Researcher: The target is a DDE transposase family protein from Cyanophyceae, with this sequence: MSDQSAQNDIRDRGDRSVEQWFICKRDTGICEIIKADNKESIANSVETWGGFASQGEAIAKRIGLIRAGKCQPL

The starting binder is a nanobody: QVQLQESGGGLVQPGGSLRLSCAASGDTSRIFDVGWYRQAPGHQRELVAVKIKDRGAEYTESVKGRFTISRDNARKMVYLQMNSLKPEDTAVYYCNAGISKDAAGPGGKYDYWGQGTQVTVSS

In silico complex, binder last:
């Protein structure tokens, strides 16, 4: 409760410039790796992880999500 | 317990090719995914390619179209065919095998790593 106004402004401006990738779960259960500039695709996902500074980090995390059963493999 | 041993690294000119091999031994029946990762000096380890059991392969964008991961389950081998090599591909390449349940992914509690093999792309 005491942190609600600060949480609305929780941003690290320097870190935003390197967060270019997200993992977006589709209704099929398939998780796609999406660039941050594709706001509509990210907003329409069932579940989202990220941002990641690199595509490789996103791919690595997606493997963990598949291992855990949170994403379906292609 | 699973043991992984890489081979096939070396020095190659830009535009050249190498084939990396990874031999798996021990209790390989529980392996869910296999992959290749690389680490250049001063950089974090990054994914190159991964193959999930009985599924297709996935690649980081910088190697897509140039590298091909394959797996021979009968021989317990994982390969990385690397074509059109560039100086930016210079790194130590590590084989990784993961077991299901590891939501953190590579580097988590339930995976195995080889010792690495050096690939150097230089004229």
């Amino acid at each position: 409760m005491s942190d609600q106004s600060a949480q609305n402004d929780i941003r690290d401006r320097g870190d935003r410039s390197v967060e270019q990738w997200f993992i977006c779960k589709r209704d099929t259960g398939i998780c796609e790796i999406i660039k941050a500039d594709n706001k509509e695709s990210i907003a329409n996902s069932v579940e989202t992880w990220g941002g990641f500074a690199s595509q490789g980090e996103a791919i690595a995390k997606r493997i963990g999500l598949i291992r855990a059963g949170k994403c379906q493999p292609l | 317990q699973v043991q992984l041993q890489e081979s096939g690294g070396g020095l190659v000119q830009p535009g050249g090719s190498l084939r990396l091999s990874c031999a798996a031994s021990g209790d390989t029946s529980r392996i869910f995914d296999v992959g290749w990762y690389r680490q250049a000096p001063g950089h974090q380890r990054e994914l190159v390619a991964v193959k999930i059991k009985d599924r297709g392969a996935e690649y980081t964008e910088s190697v897509k179209g140039r590298f091909t991961i394959s797996r021979d389950n009968a021989r317990k081998m994982v390969y990385l065919q690397m074509n059109s090599l560039k100086p930016e591909d210079t790194a130590v390449y590590y084989c990784n095998a993961g077991i299901s349940k590891d939501a953190a992914g590579p580097g988590g509690k339930y995976d195995y790593w080889g010792q690495g093999t050096q690939v150097t792309v230089s004229s």

How does it sit on the target?

Modeller: It has no reliably predicted position. All the structures and binding changes here are computed, not measured at the bench. Residues are numbered sequentially along each chain, without an antibody numbering scheme.

Researcher: The first trial is S100Y, in the binder's CDR3. Without a settled pose, the serine has no contacts to describe. What does tyrosine do?

Modeller: It is predicted to strengthen binding, and this design becomes the reference, the best so far, on which new swaps are made and judged. A defined pose appears, with Y100 against the target's I66, in a helix, and P73, in a loop. The broad ring probably covers nonpolar surface that serine cannot.

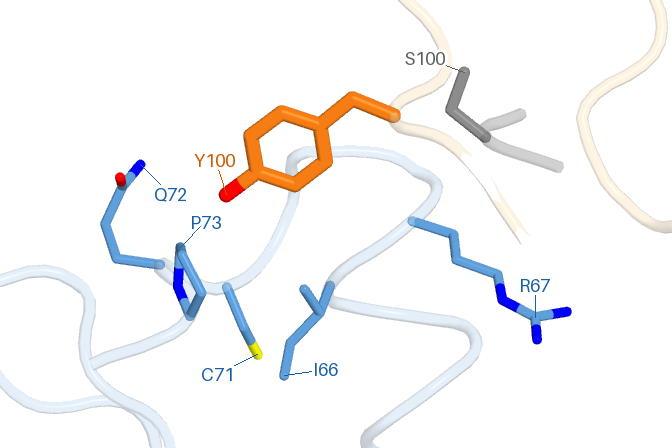
S100Y is shown with the old side chain in gray, the new one in orange, and target residues I66, R67, C71, Q72 and P73 in blue. Here and below, any dashes link polar atoms that lie close in one sampled model; the text counts only contacts that most of the models share.

Researcher: Y110, also in CDR3, rests against the target's R67. What about Y110I?

Modeller: Predicted binding is greatly reduced, and the pose becomes uncertain. An aromatic ring can lie along arginine's flat charged group, which a branched isoleucine may be unable to imitate.

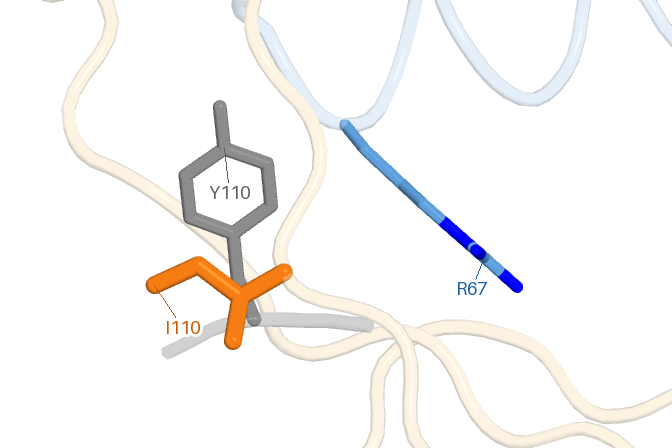
Y110I is overlaid on the reference pose beside target R67.

Researcher: And Y100E, replacing the ring that meets target I66 and P73?

Modeller: That is predicted to weaken binding. The nanobody has no dependable placement, plausibly because a charged carboxylate is a poor partner for those nonpolar side chains.

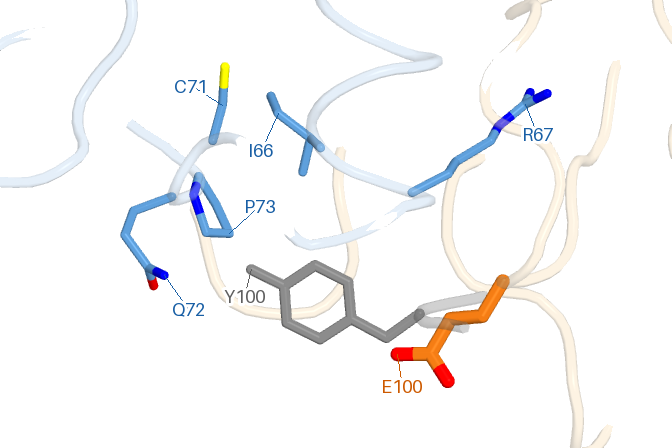
Y100E is shown with target I66, R67, C71, Q72 and P73.

Researcher: Y100V puts a nonpolar residue at that same contact. How does it fare?

Modeller: It is predicted to destabilize the complex severely, and no clear pose emerges. Valine may be too short to span the patch. Taken with serine and glutamate, it suggests that this position needs a large ring. Y100 stays.

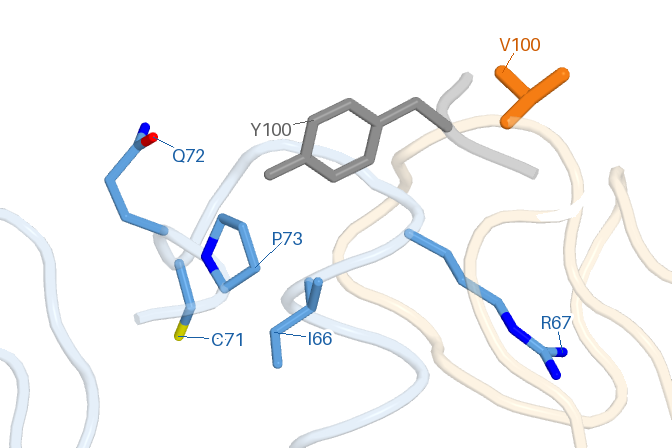
Y100V is overlaid on the reference pose with target I66, R67, C71, Q72 and P73.

Researcher: In CDR1, F32 also lies against target I66 and P73. What happens with F32R?

Modeller: The swap is predicted to be very harmful. The pose is no longer well defined, and a likely cause is the cost of burying arginine's charge against a hydrophobic surface.

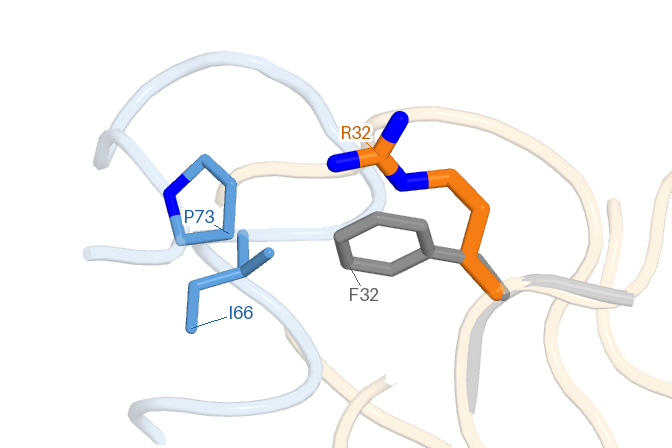
F32R is superimposed on the reference pose near target I66 and P73.

Researcher: I99 in CDR3 only grazes target R67. What does I99N do?

Modeller: It is predicted to diminish binding, leaving the placement unresolved. So faint a contact doesn't explain that, though isoleucine might help shape the loop next to Y100.

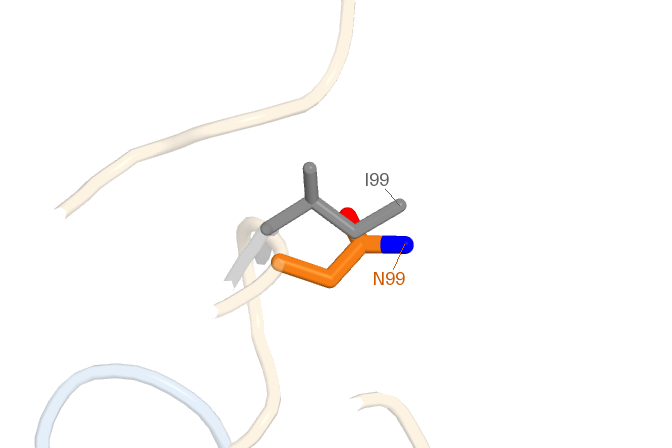
I99N is overlaid on the reference pose, with no target residue close enough to draw.

Researcher: D33 in CDR1 forms a salt bridge with target R67. And D33A?

Modeller: Predicted binding is sharply reduced. There is no trustworthy pose with alanine, which offers neither charge nor side-chain hydrogen bonds. The salt bridge probably serves as an anchor.

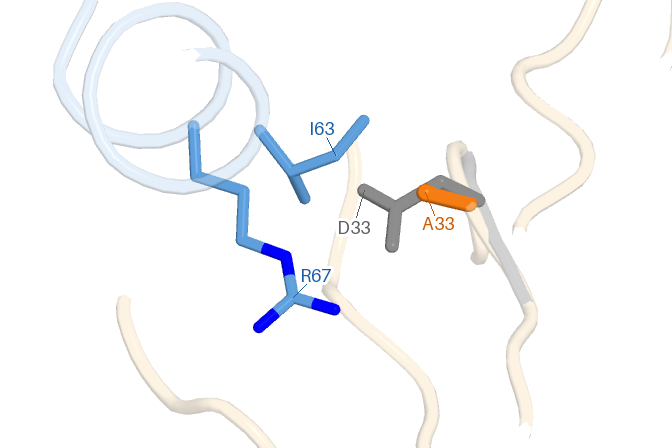
D33A is laid over the reference pose with target I63 and R67.

Researcher: Y110W exchanges the binder's tyrosine against target R67 for another aromatic residue. What is the result?

Modeller: Tryptophan is predicted to be harmful, though less so than isoleucine. Its pose is also doubtful. A ring may preserve some of tyrosine's role, but the particular size or the hydroxyl seems to matter too.

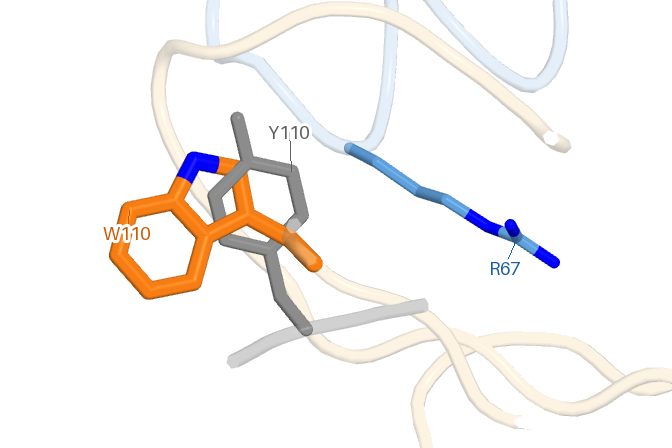
Y110W is superimposed on the reference pose beside target R67.

Researcher: G98 in CDR3 just brushes target R67. How about G98Q?

Modeller: That is predicted to weaken binding greatly, and the nanobody finds no settled position. There may be no room for a side chain, or the loop may need a backbone shape that favors glycine.

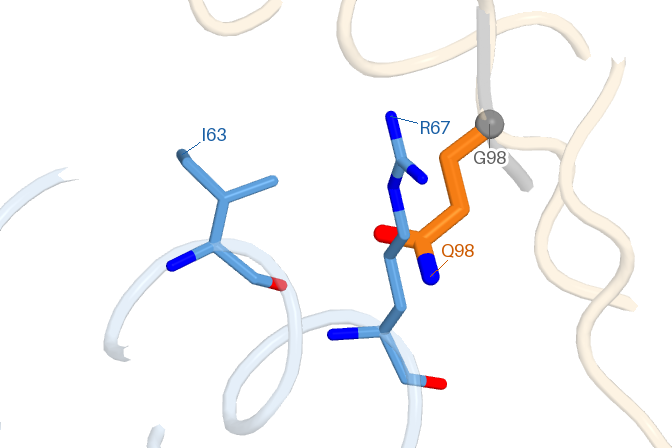
G98Q is overlaid on the reference pose with target I63 and R67.

Researcher: N96, in the same loop, hydrogen-bonds to target R67. What comes of N96W?

Modeller: It is predicted to destabilize the complex markedly, with no reliable pose remaining. Tryptophan lacks asparagine's oxygen for accepting a hydrogen bond from arginine, and its bulk could also crowd the site. The reference still carries only S100Y.

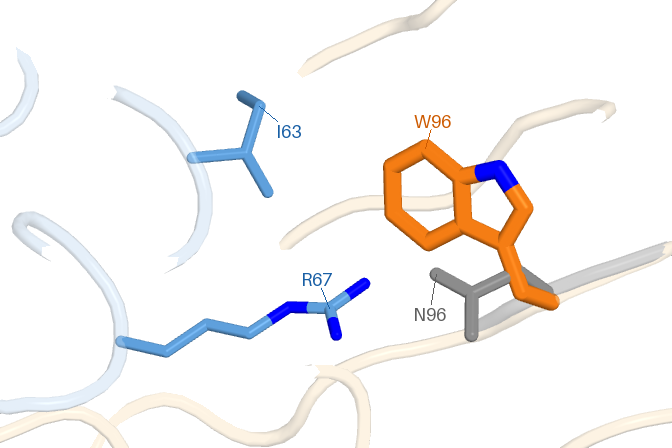
N96W is laid over the reference pose with target I63 and R67.

Researcher: In CDR2, D54 makes glancing contact with L74, the target's last residue. What does D54G do?

Modeller: It is predicted to boost binding and joins the reference. G54 has no persistent target contact, so the reason is unclear. Glycine may ease a turn in CDR2, or it may help to remove a negative charge near the target's C terminus.

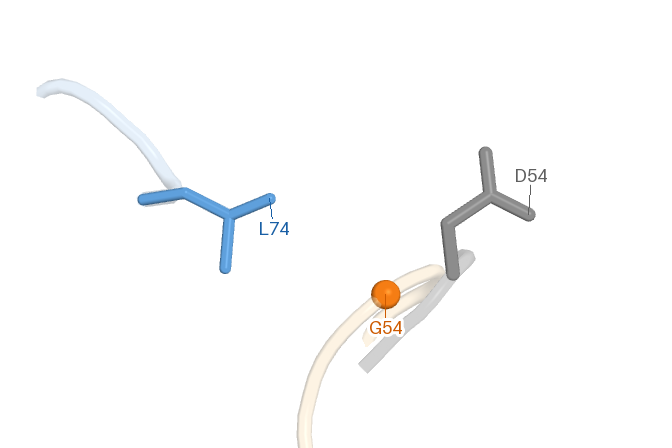
D54G is shown beside target L74.

Researcher: A57, also in CDR2, makes no lasting contact with the target. And A57P?

Modeller: Predicted binding is improved, so this swap is carried forward too. Proline makes no lasting contact either, leaving the gain unexplained by the interface. Its ring restricts the backbone and might hold CDR2 in a suitable shape.

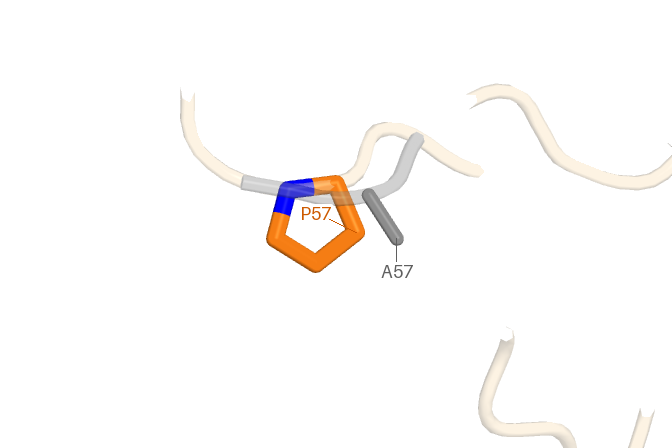
A57P is shown with no target residue near enough to draw.

Researcher: F32L changes the CDR1 ring that sits against target I66 and P73. How does leucine compare?

Modeller: It is predicted to stabilize the complex and enters the reference. L32 lies against target R67 instead. Meanwhile, binder I52 loses its contact with target I63, and binder Y100 loses target P73, so a design can improve while shedding contacts. A smaller side chain may let the surfaces settle together differently while, unlike arginine, keeping this position nonpolar.

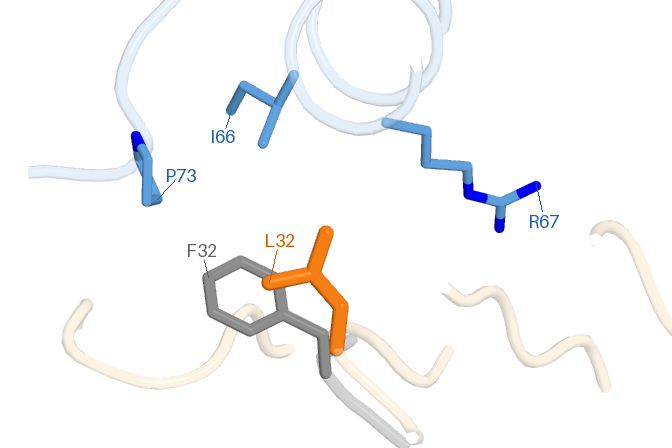
F32L is shown with target I66, R67 and P73.

Researcher: D111 in CDR3 has a salt bridge to target R67. What happens with D111W?

Modeller: Predicted binding is essentially unchanged, and the reference stays as it is. W111 only skims the arginine, but binder Y110, whose packing against it has lapsed in the current reference, regains that contact. This may offset the lost bridge.

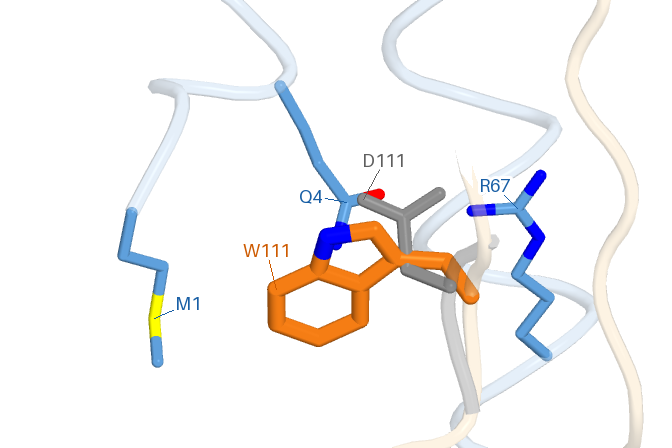
D111W is shown with target M1, Q4 and R67, with the earlier binder laid onto the new pose.

Researcher: And D111N, at that same salt bridge?

Modeller: It is predicted to be harmless, with no clear gain, so D111 remains. N111 hydrogen-bonds to target R67. Both swaps suggest that this charge is dispensable, perhaps because binder D33 already pairs with the arginine.

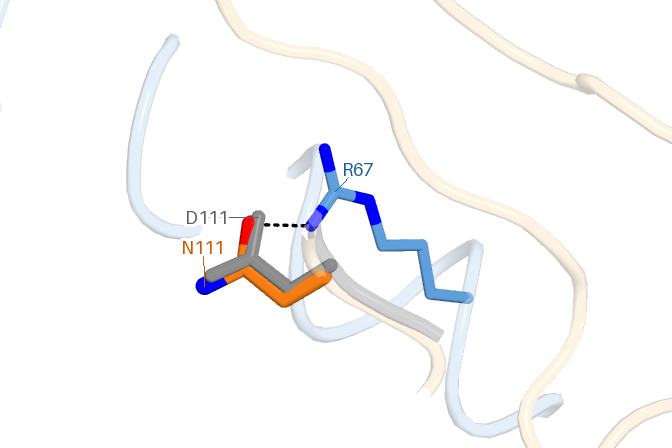
D111N is shown beside target R67.

Researcher: R55 in CDR2 leans on target P73 and hydrogen-bonds to its backbone, while sitting near the like charge of target R62. What does R55N do?

Modeller: It leaves predicted binding about the same and isn't kept. N55 rests against target L74 and hydrogen-bonds to that residue's backbone instead. Trading one hold on the target's tail for another, with the repulsion removed, seems to come out even.

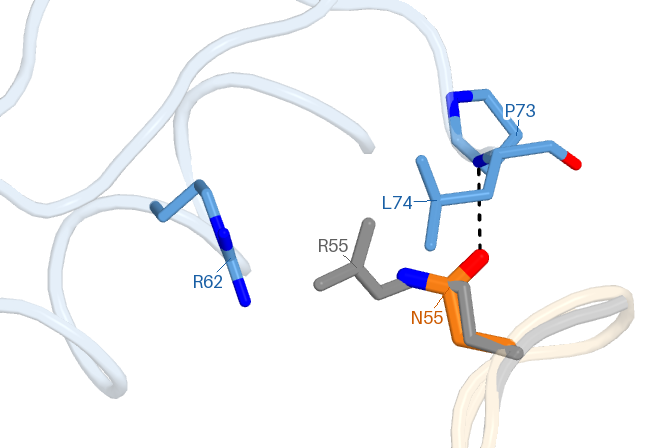
R55N is shown with target R62, P73 and L74.

Researcher: G98A adds a methyl group where the binder's glycine lightly touches target R67. What follows?

Modeller: It is predicted to diminish binding greatly. A98 presses against the arginine and framework L47 gains contacts with target A60 and I63. However, binder Y100 loses its packing against target R67, and binder K101 loses its backbone hydrogen bond to it. Even a methyl appears to displace CDR3, which fits the result with glutamine.

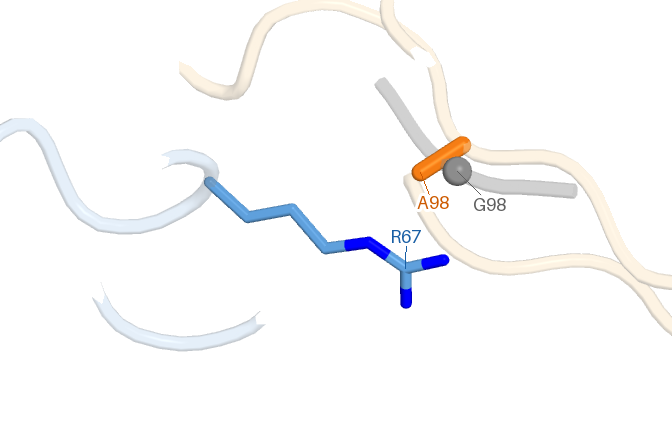
G98A is shown beside target R67.

Researcher: Which design is best overall?

Modeller: The one carrying S100Y, D54G, A57P and F32L. Its predicted binding is greatly improved over the start, and its interface is modelled with confidence. Its sequence is: QVQLQESGGGLVQPGGSLRLSCAASGDTSRILDVGWYRQAPGHQRELVAVKIKGRGPEYTESVKGRFTISRDNARKMVYLQMNSLKPEDTAVYYCNAGIYKDAAGPGGKYDYWGQGTQVTVSS

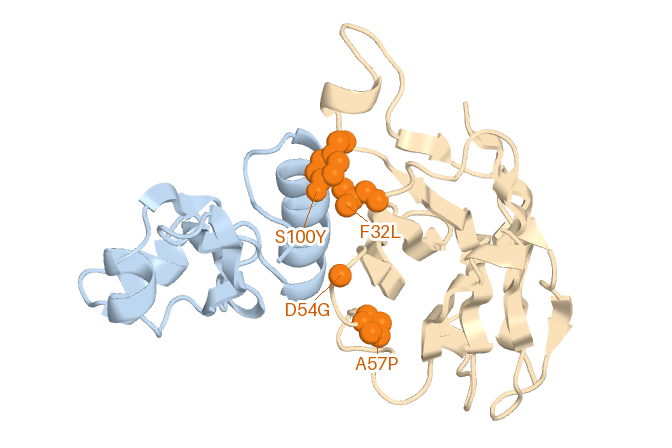
The whole final complex is shown with the target in pale blue, the binder in pale orange, and the side chains that differ from the start as orange spheres.

Researcher: What does this target want from a binder?

Modeller: The predictions favor surrounding R67 on the target's helix. The binder supplies a negative charge at D33, a compact hydrogen-bond acceptor at N96, a medium-sized nonpolar side chain at L32, and a backbone hydrogen bond from K101. An aromatic ring at binder position 100 covers both that arginine and target I66.

Further along the helix, binder L47 and V50 meet target I59 and I63 respectively, and binder E58 touches target I59 and pairs with target R62, though no swap tests those binder residues. In CDR2, the predictions favor G54 and P57, possibly for loop shape, while binder positions 55 and 111 tolerate the alternatives tried.

They disfavor adding a side chain at binder position 98, removing the acid at 33, and putting tryptophan at 96, arginine at 32, or a small or acidic residue at 100. They also favor keeping the binder's I99 and Y110, even though neither is a main contact in the final complex.